# Nanobody Against a DUF1488 Domain: Substitutions at a Helix-and-Loop Surface

The target was a DUF1488 domain-containing protein from Pseudomonadota, a family named for a domain of unknown function. The binder was a nanobody, a single antibody domain that usually meets its target through three loops, CDR1, CDR2 and CDR3. Residues are numbered sequentially along each chain as shown, not by an antibody scheme.

Target sequence: MVRRTHTPCAGGHDIPLSFPNGSRSYDPTRRRVRFWGYDSALEITFFVEVDALMPVDPQSEADPESAHAEAIALQAFDEGVARIREVAAAVHARRPAYSHHLTLSDF

Starting design: QVQLVESGGGLVQAGDSLRLSCAASGRTSDVFLMGWFRQAPGKERERVASIITSSGSTDYADSVKGRFTISRDNAKRTLYLQMNTLKPEDTAVYYCAAWETIYPTYWGQGTQVTVSS

Folding the sequences together gives this model.
Amino acid sequence: MVRRTHTPCAGGHDIPLSFPNGSRSYDPTRRRVRFWGYDSALEITFFVEVDALMPVDPQSEADPESAHAEAIALQAFDEGVARIREVAAAVHARRPAYSHHLTLSDF
Amino acid sequence: QVQLVESGGGLVQAGDSLRLSCAASGRTSDVFLMGWFRQAPGKERERVASIITSSGSTDYADSVKGRFTISRDNAKRTLYLQMNTLKPEDTAVYYCAAWETIYPTYWGQGTQVTVSS
Repeated sequence: MVRRTHTPCAGGHDIPLSFPNGSRSYDPTRRRVRFWGYDSALEITFFVEVDALMPVDPQSEADPESAHAEAIALQAFDEGVARIREVAAAVHARRPAYSHHLTLSDF
Repeated sequence: QVQLVESGGGLVQAGDSLRLSCAASGRTSDVFLMGWFRQAPGKERERVASIITSSGSTDYADSVKGRFTISRDNAKRTLYLQMNTLKPEDTAVYYCAAWETIYPTYWGQGTQVTVSS
């Protein structure tokens, strides 16, 4: 993580990674959700694994290519979007990159 | 945390109907998905049906499609499984499950359904 040059106070703020693009998409082949953040004008691509969003008994897995599997993945993403973005920002701050893959261990 | 309690199981004959209930308690506001699973002796647990709580969208395993109906009463915080045209192959312990994103899945204790021929 890059060391900051100032100490936050009651009125001070850092400008975090922003998420003005609220779009997200489900990839059934890799079972992950893609979304985007912005480091200033630089678009950063993020992928979060479905297993990070809802750990389930593998014996209960639904067909990952079904419309229902997509609806579940996107609903899980939407319900957790605030936390997912916090993790995404932390990962990017620690190790800046053009894309990141978020796994269960990142949460 | 969420607690789930199943009820309504029992012994029935093939062709009969049965309705299972799952009462949810605790902090249920963040539950986005609920479902029914079953496990027969010597077999792996399998998904029977699921429902997305916000949209009401449902899905069913092929083996129960057309015979079973999942539904939810938000006011009572209760999930139902209406099981029609029961077969001996439906004999299993039935479990209720609930999901919050990024948290462990919550499971009930199970209720036995036995279908005699």

In the modelled complex, the nanobody sat across target helices and the loop that follows one of them. From CDR1, F32 lay against target residues M54, Q75, A76 and E79, while L33 met I72. From CDR2, I52 covered H68, A71, I72 and Q75; S50 hydrogen-bonded to H68, S54 hydrogen-bonded to Q75, and D59 rested against H68. From CDR3, I102 reached L53, R83 and F107, and its backbone paired with that of L53. The T101 side chain hydrogen-bonded to the backbone of L53 and A76, and T105 did the same with the backbone of P55.

The surface was therefore mixed: greasy residues such as L53, M54, I72 and F107 lay among polar or charged ones such as H68, Q75, E79 and R83. All structures and binding outcomes here were computed from predicted interfaces; none has been measured. Each design was compared with the incumbent, the best design up to that point, which at first was the starting design.

## 1. T101V

The first design carried the substitution T101V in CDR3, and predicted binding was essentially unchanged, so the incumbent stayed. T101 had hydrogen-bonded to the backbone of target residues L53 and A76 and touched A76 and E79. V101 gave up those hydrogen bonds but lay against L53, A76 and E79. Valine is close to threonine in size yet nonpolar, so added greasy contact may have offset the lost polar ones.

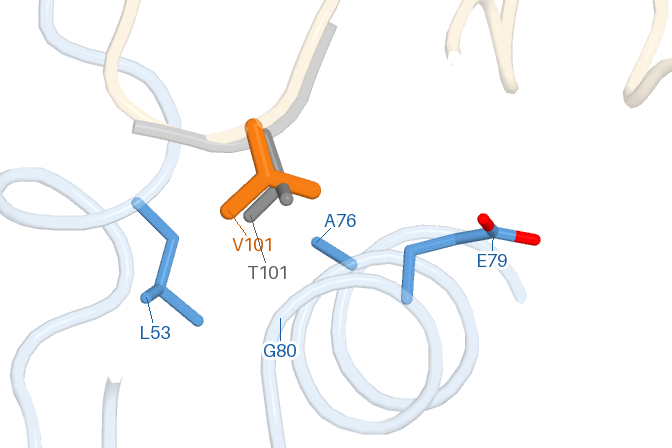
Close-up of T101V beside target residues L53, A76, E79 and G80, with the old side chain gray, the new one orange and the target's residues blue. Each close-up shows one of several predicted models, with close polar atoms joined by dashes; the text counts only contacts that most of the models share.

## 2. W99I

The substitution W99I, also in CDR3, left predicted binding about level with the incumbent, which was kept. W99 had only brushed target residues M54, P55 and V56. The smaller I99 made a firmer contact with M54 alone. One nonpolar side chain replaced another, and a steadier hold on M54 may have made up for the lost bulk.

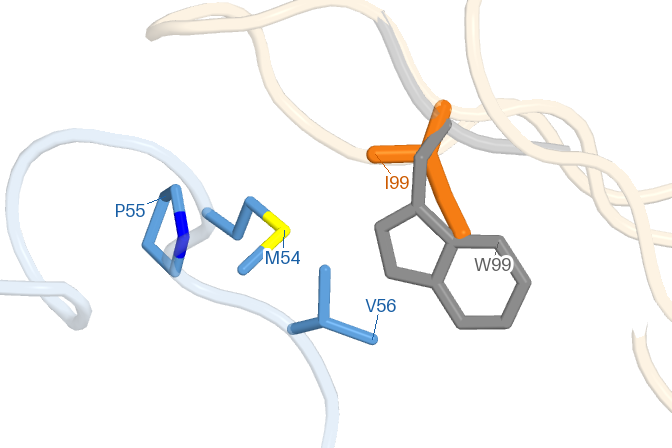
Close-up of W99I beside target residues M54, P55 and V56.

## 3. T101I

Returning to position 101, T101I reduced predicted binding, and the incumbent was retained. I101 lost the threonine's hydrogen bonds to the backbone of L53 and A76, while touching L53, A76, E79 and G80 on the target. It thus made more contacts than V101 but fared worse. Since valine lacked the same hydrogen bonds, isoleucine's extra size is the likelier problem.

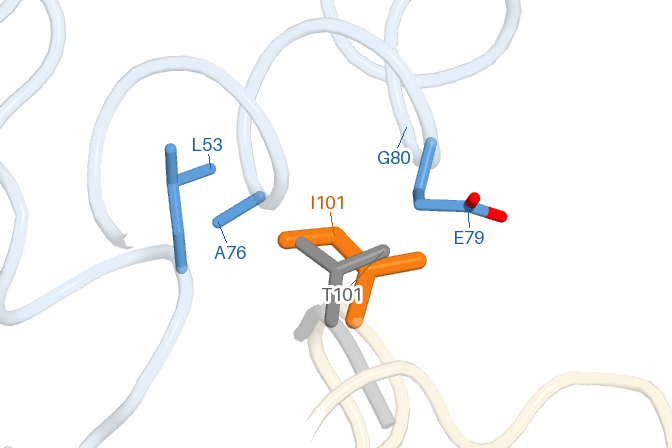
Close-up of T101I beside target residues L53, A76, E79 and G80.

## 4. T101L

With T101L, predicted binding was again reduced, and the design was not carried forward. L101 also gave up the hydrogen bonds to the backbone of L53 and A76. It rested on target residues L53 and G80, no longer meeting A76 or E79. The result fits the inference that this position tolerates a small side chain better than a bulkier one.

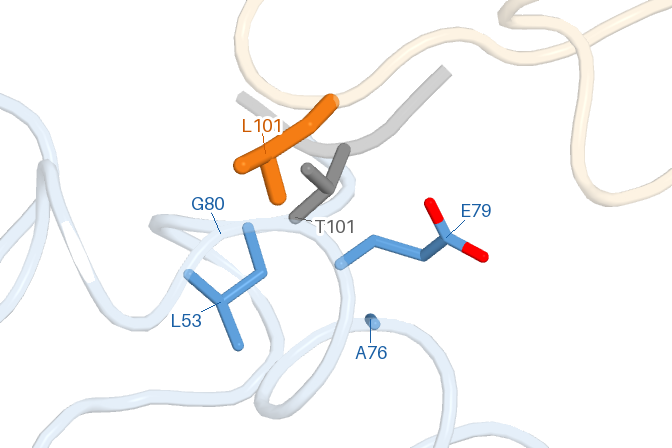
Close-up of T101L beside target residues L53, A76, E79 and G80.

## 5. F32I

In CDR1, F32I strongly reduced predicted binding, leaving the incumbent in place. F32 had spread over target residues M54, Q75, A76 and E79. For I32 the prediction settled on no reliable arrangement, so no replacement contacts can be described. Isoleucine is nonpolar too, but it is smaller and has no aromatic ring, which may have left this patch poorly covered.

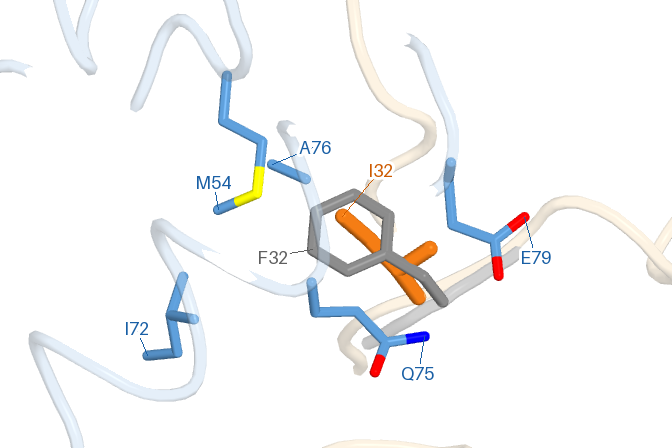
Close-up of F32I beside target residues M54, I72, Q75, A76 and E79.

## 6. I52L

Predicted binding was reduced by I52L in CDR2, and the incumbent stood. I52 had touched target residues H68, A71, I72 and Q75, whereas L52 kept only H68 and A71. The nanobody was also placed differently in the model. Leucine and isoleucine are equally greasy but differently branched, so shape may have mattered here, though the shifted placement makes the cause uncertain.

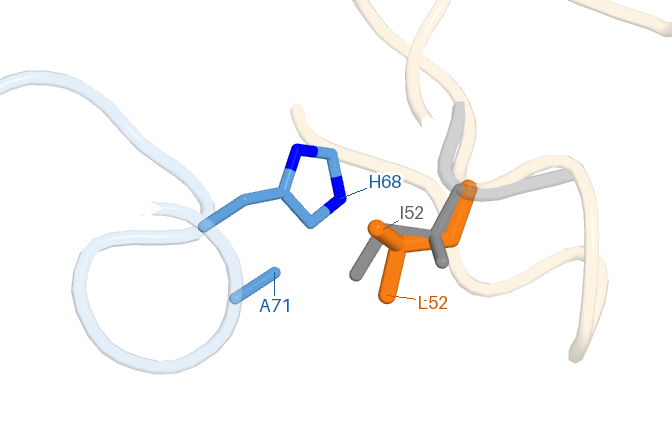
Close-up of I52L beside target residues H68 and A71, with the old binder laid onto the new pose.

## 7. F32Y

The substitution F32Y reduced predicted binding, though less severely than F32I had, and it was set aside. Y32 kept every contact of F32, meeting M54, Q75, A76 and E79 on the target. Elsewhere, the binder's I102 lost its contact with L53. Tyrosine keeps the aromatic ring but adds a polar hydroxyl, which may suit this partly greasy patch less well.

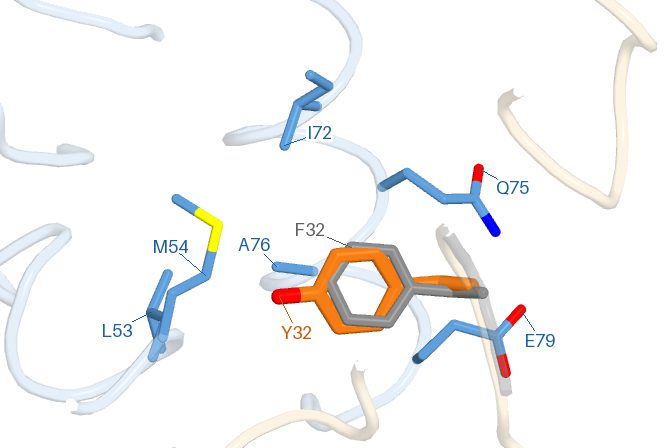
Close-up of F32Y beside target residues L53, M54, I72, Q75, A76 and E79.

## 8. I102E

Placing glutamate in CDR3 through I102E strongly reduced predicted binding, so the incumbent was unchanged. I102 had lain against target residues L53, R83 and F107, with a backbone-to-backbone hydrogen bond to L53. No dependable placement emerged for E102. R83 might seem an attractive partner for a negative charge, but burying that charge near L53 and F107 was probably costly.

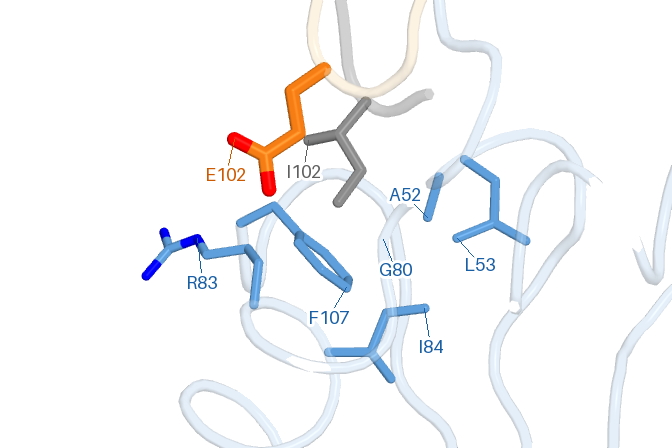
Close-up of I102E beside target residues A52, L53, G80, R83, I84 and F107.

## 9. F32M

F32M brought a large drop in predicted binding, and the incumbent remained. In place of the phenylalanine's contacts with target residues M54, Q75, A76 and E79, the model offered no pose that could be trusted. Methionine is long and nonpolar but not aromatic, so greasiness without a ring again appeared insufficient.

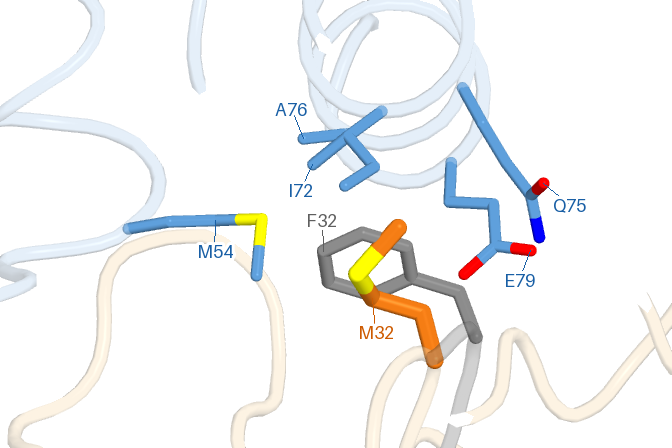
Close-up of F32M beside target residues M54, I72, Q75, A76 and E79.

## 10. S57P

In CDR2, S57P left predicted binding practically unchanged, and the incumbent was kept. S57 had made only marginal contact with target residue H68, and P57 did the same. Proline is more rigid and lacks serine's hydroxyl, but with so little contact at stake, neither difference appeared to matter much.

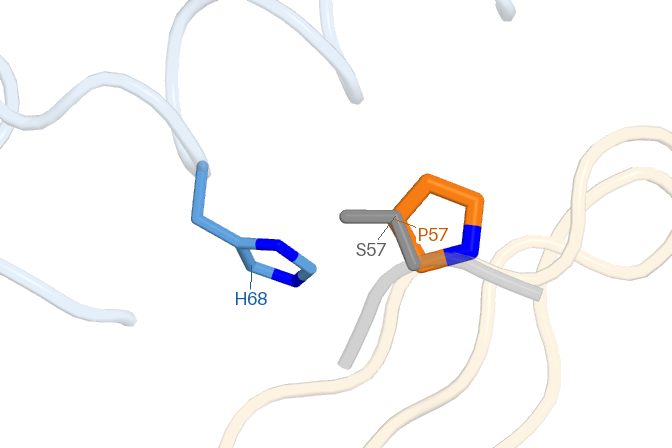
Close-up of S57P beside target residue H68.

## 11. T101R

A positive charge entered CDR3 with T101R, and predicted binding was strongly reduced; the design was dropped. T101 had touched target residues A76 and E79 and hydrogen-bonded to the backbone of L53 and A76. R101 had no well-defined placement. Arginine could in principle attract the negative E79, but its much greater size probably outweighed that, in line with the losses for isoleucine and leucine.

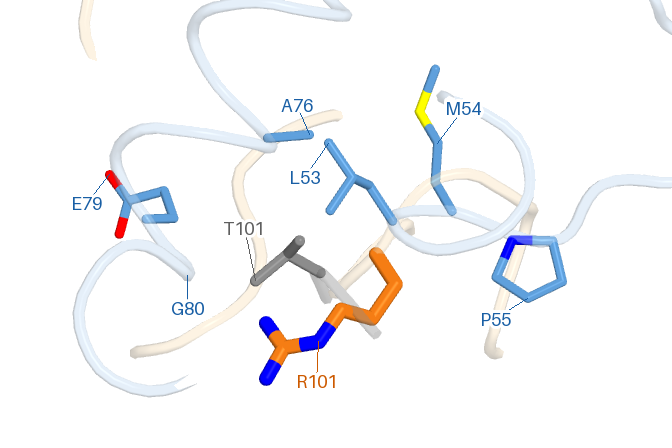
Close-up of T101R beside target residues L53, M54, P55, A76, E79 and G80, with the variant laid onto the earlier design's pose.

## 12. F32R

F32R also strongly reduced predicted binding and did not displace the incumbent. The aromatic contacts with target residues M54, Q75, A76 and E79 had no modelled successor, because the position of R32 could not be predicted reliably. Although E79 is negative, a flexible positive side chain was apparently no substitute for a nonpolar ring beside M54 and A76.

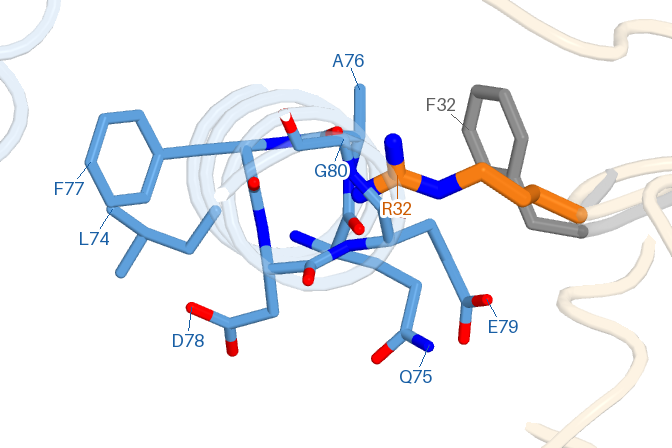
Close-up of F32R beside target residues L74, Q75, A76, F77, D78, E79 and G80, with the variant laid onto the earlier design's pose.

## 13. D59K

Reversing a charge in CDR2, D59K strongly reduced predicted binding, and the incumbent held its place. D59 had rested against target residue H68; K59 yielded no interface firm enough to interpret. Histidine can carry a positive charge, so exchanging a negative neighbor for a positive one may have been unfavorable.

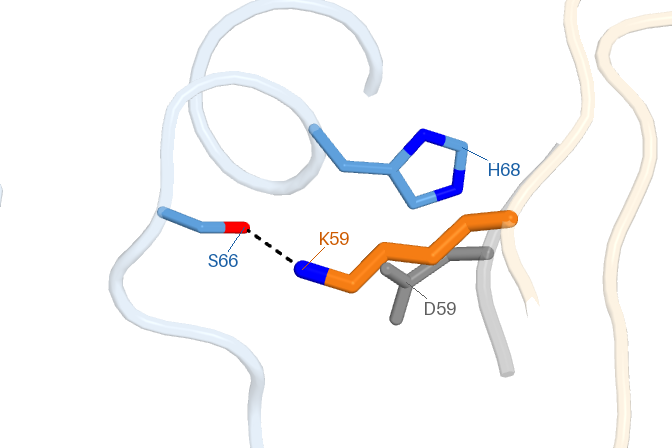
Close-up of D59K beside target residues S66 and H68.

## 14. T58Y

T58Y in CDR2 improved predicted binding and became the new incumbent. The contacts do not explain why. T58 had only grazed target residue H68, and so did the larger, aromatic Y58. Meanwhile, the binder's S54 lost its hydrogen bond to Q75, which would not by itself suggest a gain.

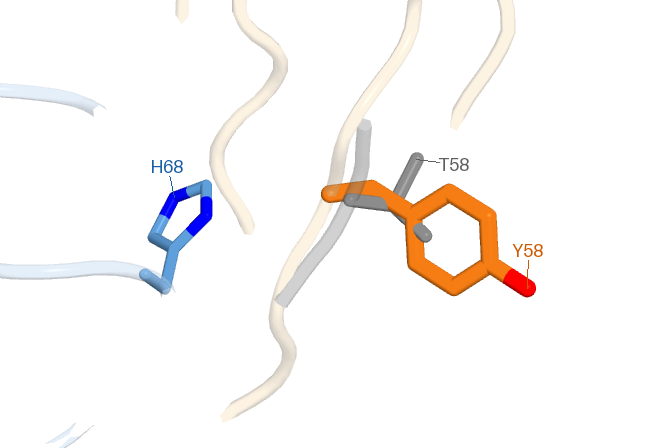
Close-up of T58Y beside target residue H68.

## 15. F32L

Tried on the incumbent with Y58, F32L strongly reduced predicted binding and was not retained. F32 had still covered target residues M54, Q75, A76 and E79, while L32 came without a trustworthy pose. As with isoleucine and methionine, a nonpolar side chain lacking an aromatic ring seems to have been a poor replacement.

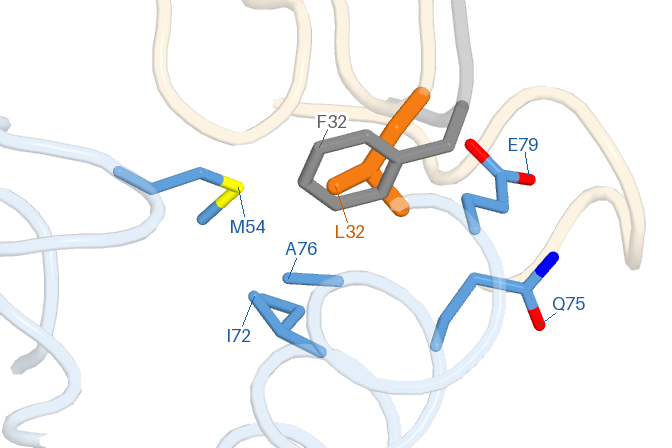
Close-up of F32L beside target residues M54, I72, Q75, A76 and E79.

## 16. F32H

With F32H, predicted binding fell sharply, and the incumbent carried on. H32 gave no settled arrangement to replace the phenylalanine's contacts with M54, Q75, A76 and E79 on the target. Histidine does have an aromatic ring, but a smaller and more polar one, so a ring alone was probably not enough.

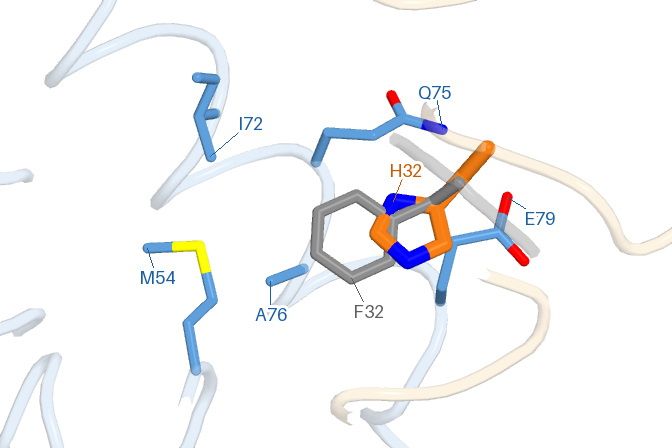
Close-up of F32H beside target residues M54, I72, Q75, A76 and E79.

## 17. D30H

D30H in CDR1 improved predicted binding, and the design took over as the incumbent, now carrying H30 and Y58. The negative D30 had sat near target residue E79, which is also negative. H30 made no steady contact with the target, so relief from like-charge repulsion is the likelier benefit. Elsewhere, the binder's R47 gained contact with P58.

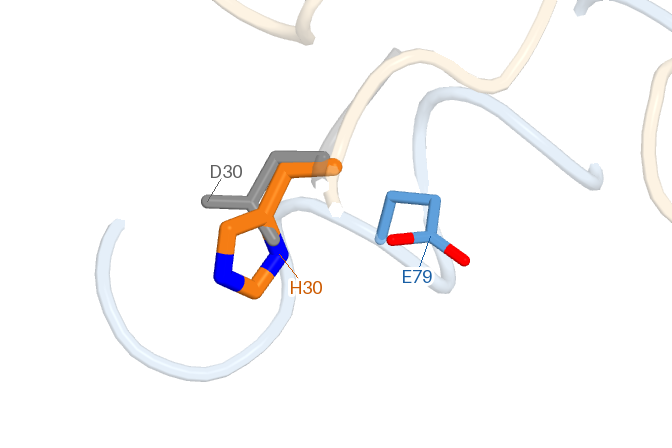
Close-up of D30H beside target residue E79.

## 18. Y103L

The CDR3 substitution Y103L left predicted binding much as it was, so the incumbent was not replaced. Y103 had only skimmed target residue P55, and L103 did likewise. The binder's R47 lost its contact with P58, with no clear effect on the outcome. Swapping an aromatic side chain for a smaller nonpolar one probably mattered little where contact was so slight.

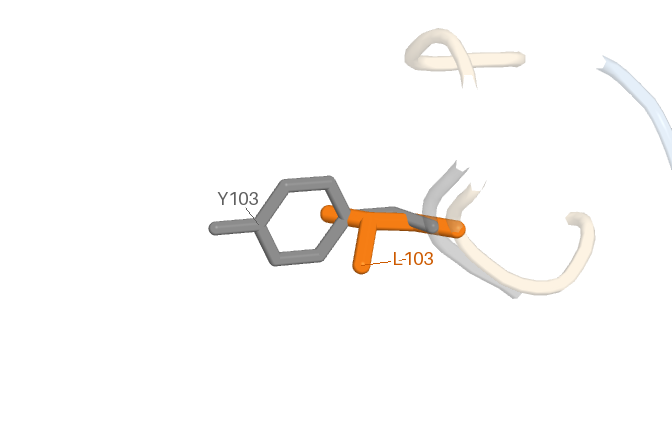
Close-up of Y103L, with no target residue close enough to be drawn.

## 19. I102F

I102F improved predicted binding and became the incumbent, joining H30 and Y58. F102 kept the backbone-to-backbone hydrogen bond with target residue L53 and the contacts with L53, R83 and F107, and added G80 and I84. In exchange, F37 and R47 lost contact with P58, and W99 lost a hydrogen bond to the backbone of V56. The larger nonpolar ring probably filled this pocket better, outweighing those losses.

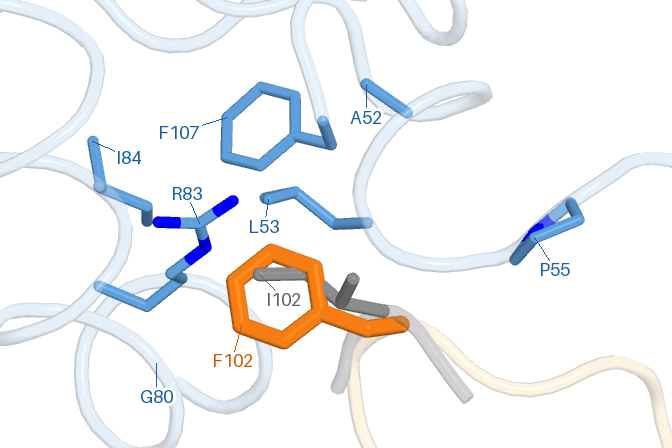
Close-up of I102F beside target residues A52, L53, P55, G80, R83, I84 and F107.

## The final design

The last incumbent was the best design overall, combining D30H, T58Y and I102F. Its predicted binding was far better than that of the starting design, and its modelled interface was well defined.

Final design: QVQLVESGGGLVQAGDSLRLSCAASGRTSHVFLMGWFRQAPGKERERVASIITSSGSYDYADSVKGRFTISRDNAKRTLYLQMNTLKPEDTAVYYCAAWETFYPTYWGQGTQVTVSS

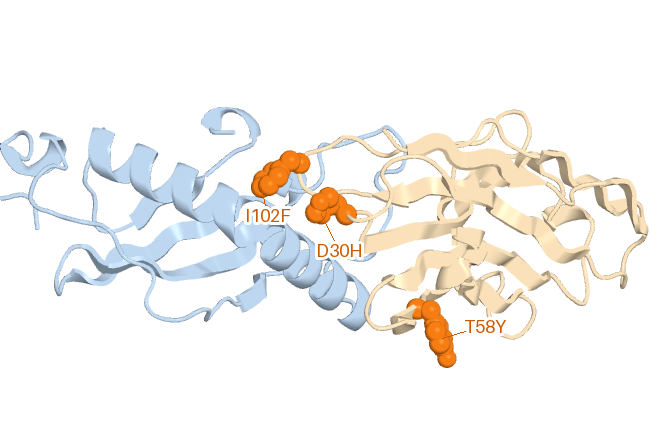
The whole final complex, with the target pale blue, the binder pale orange and the side chains that differ from the start shown as orange spheres.

## What this target wants from a binder

The predictions favor a nonpolar aromatic anchor at each end of the interface. At position 32, phenylalanine suited the patch formed by M54, Q75, A76 and E79. Tyrosine was the least damaging replacement; isoleucine, leucine, methionine, histidine and arginine were all much worse. At position 102, phenylalanine was favored over isoleucine among L53, G80, R83, I84 and F107, while glutamate was strongly disfavored.

Between these anchors, position 101 favors a small side chain. Threonine and valine were predicted to perform alike, so the threonine's hydrogen bonds do not appear essential, whereas isoleucine, leucine and especially arginine were worse. At position 52, isoleucine was preferred to leucine against H68 and A71, although the altered pose clouds the reason.

Charge deserves equal care. The predictions favor keeping a negative charge away from E79, as D30H suggests, and keeping aspartate rather than lysine at position 59, near H68. A nearby opposite charge does not guarantee a gain: arginine at 32 or 101 fared badly despite E79, as did glutamate at 102 despite R83.

Positions at the margin were more forgiving. W99I, S57P and Y103L changed little, yet T58Y helped without a visible contact to account for it. Light contact is therefore no proof that a position is unimportant. The broad lesson is to protect the aromatic anchors, keep position 101 small, and avoid both like charges and charged side chains in the greasy parts of the interface.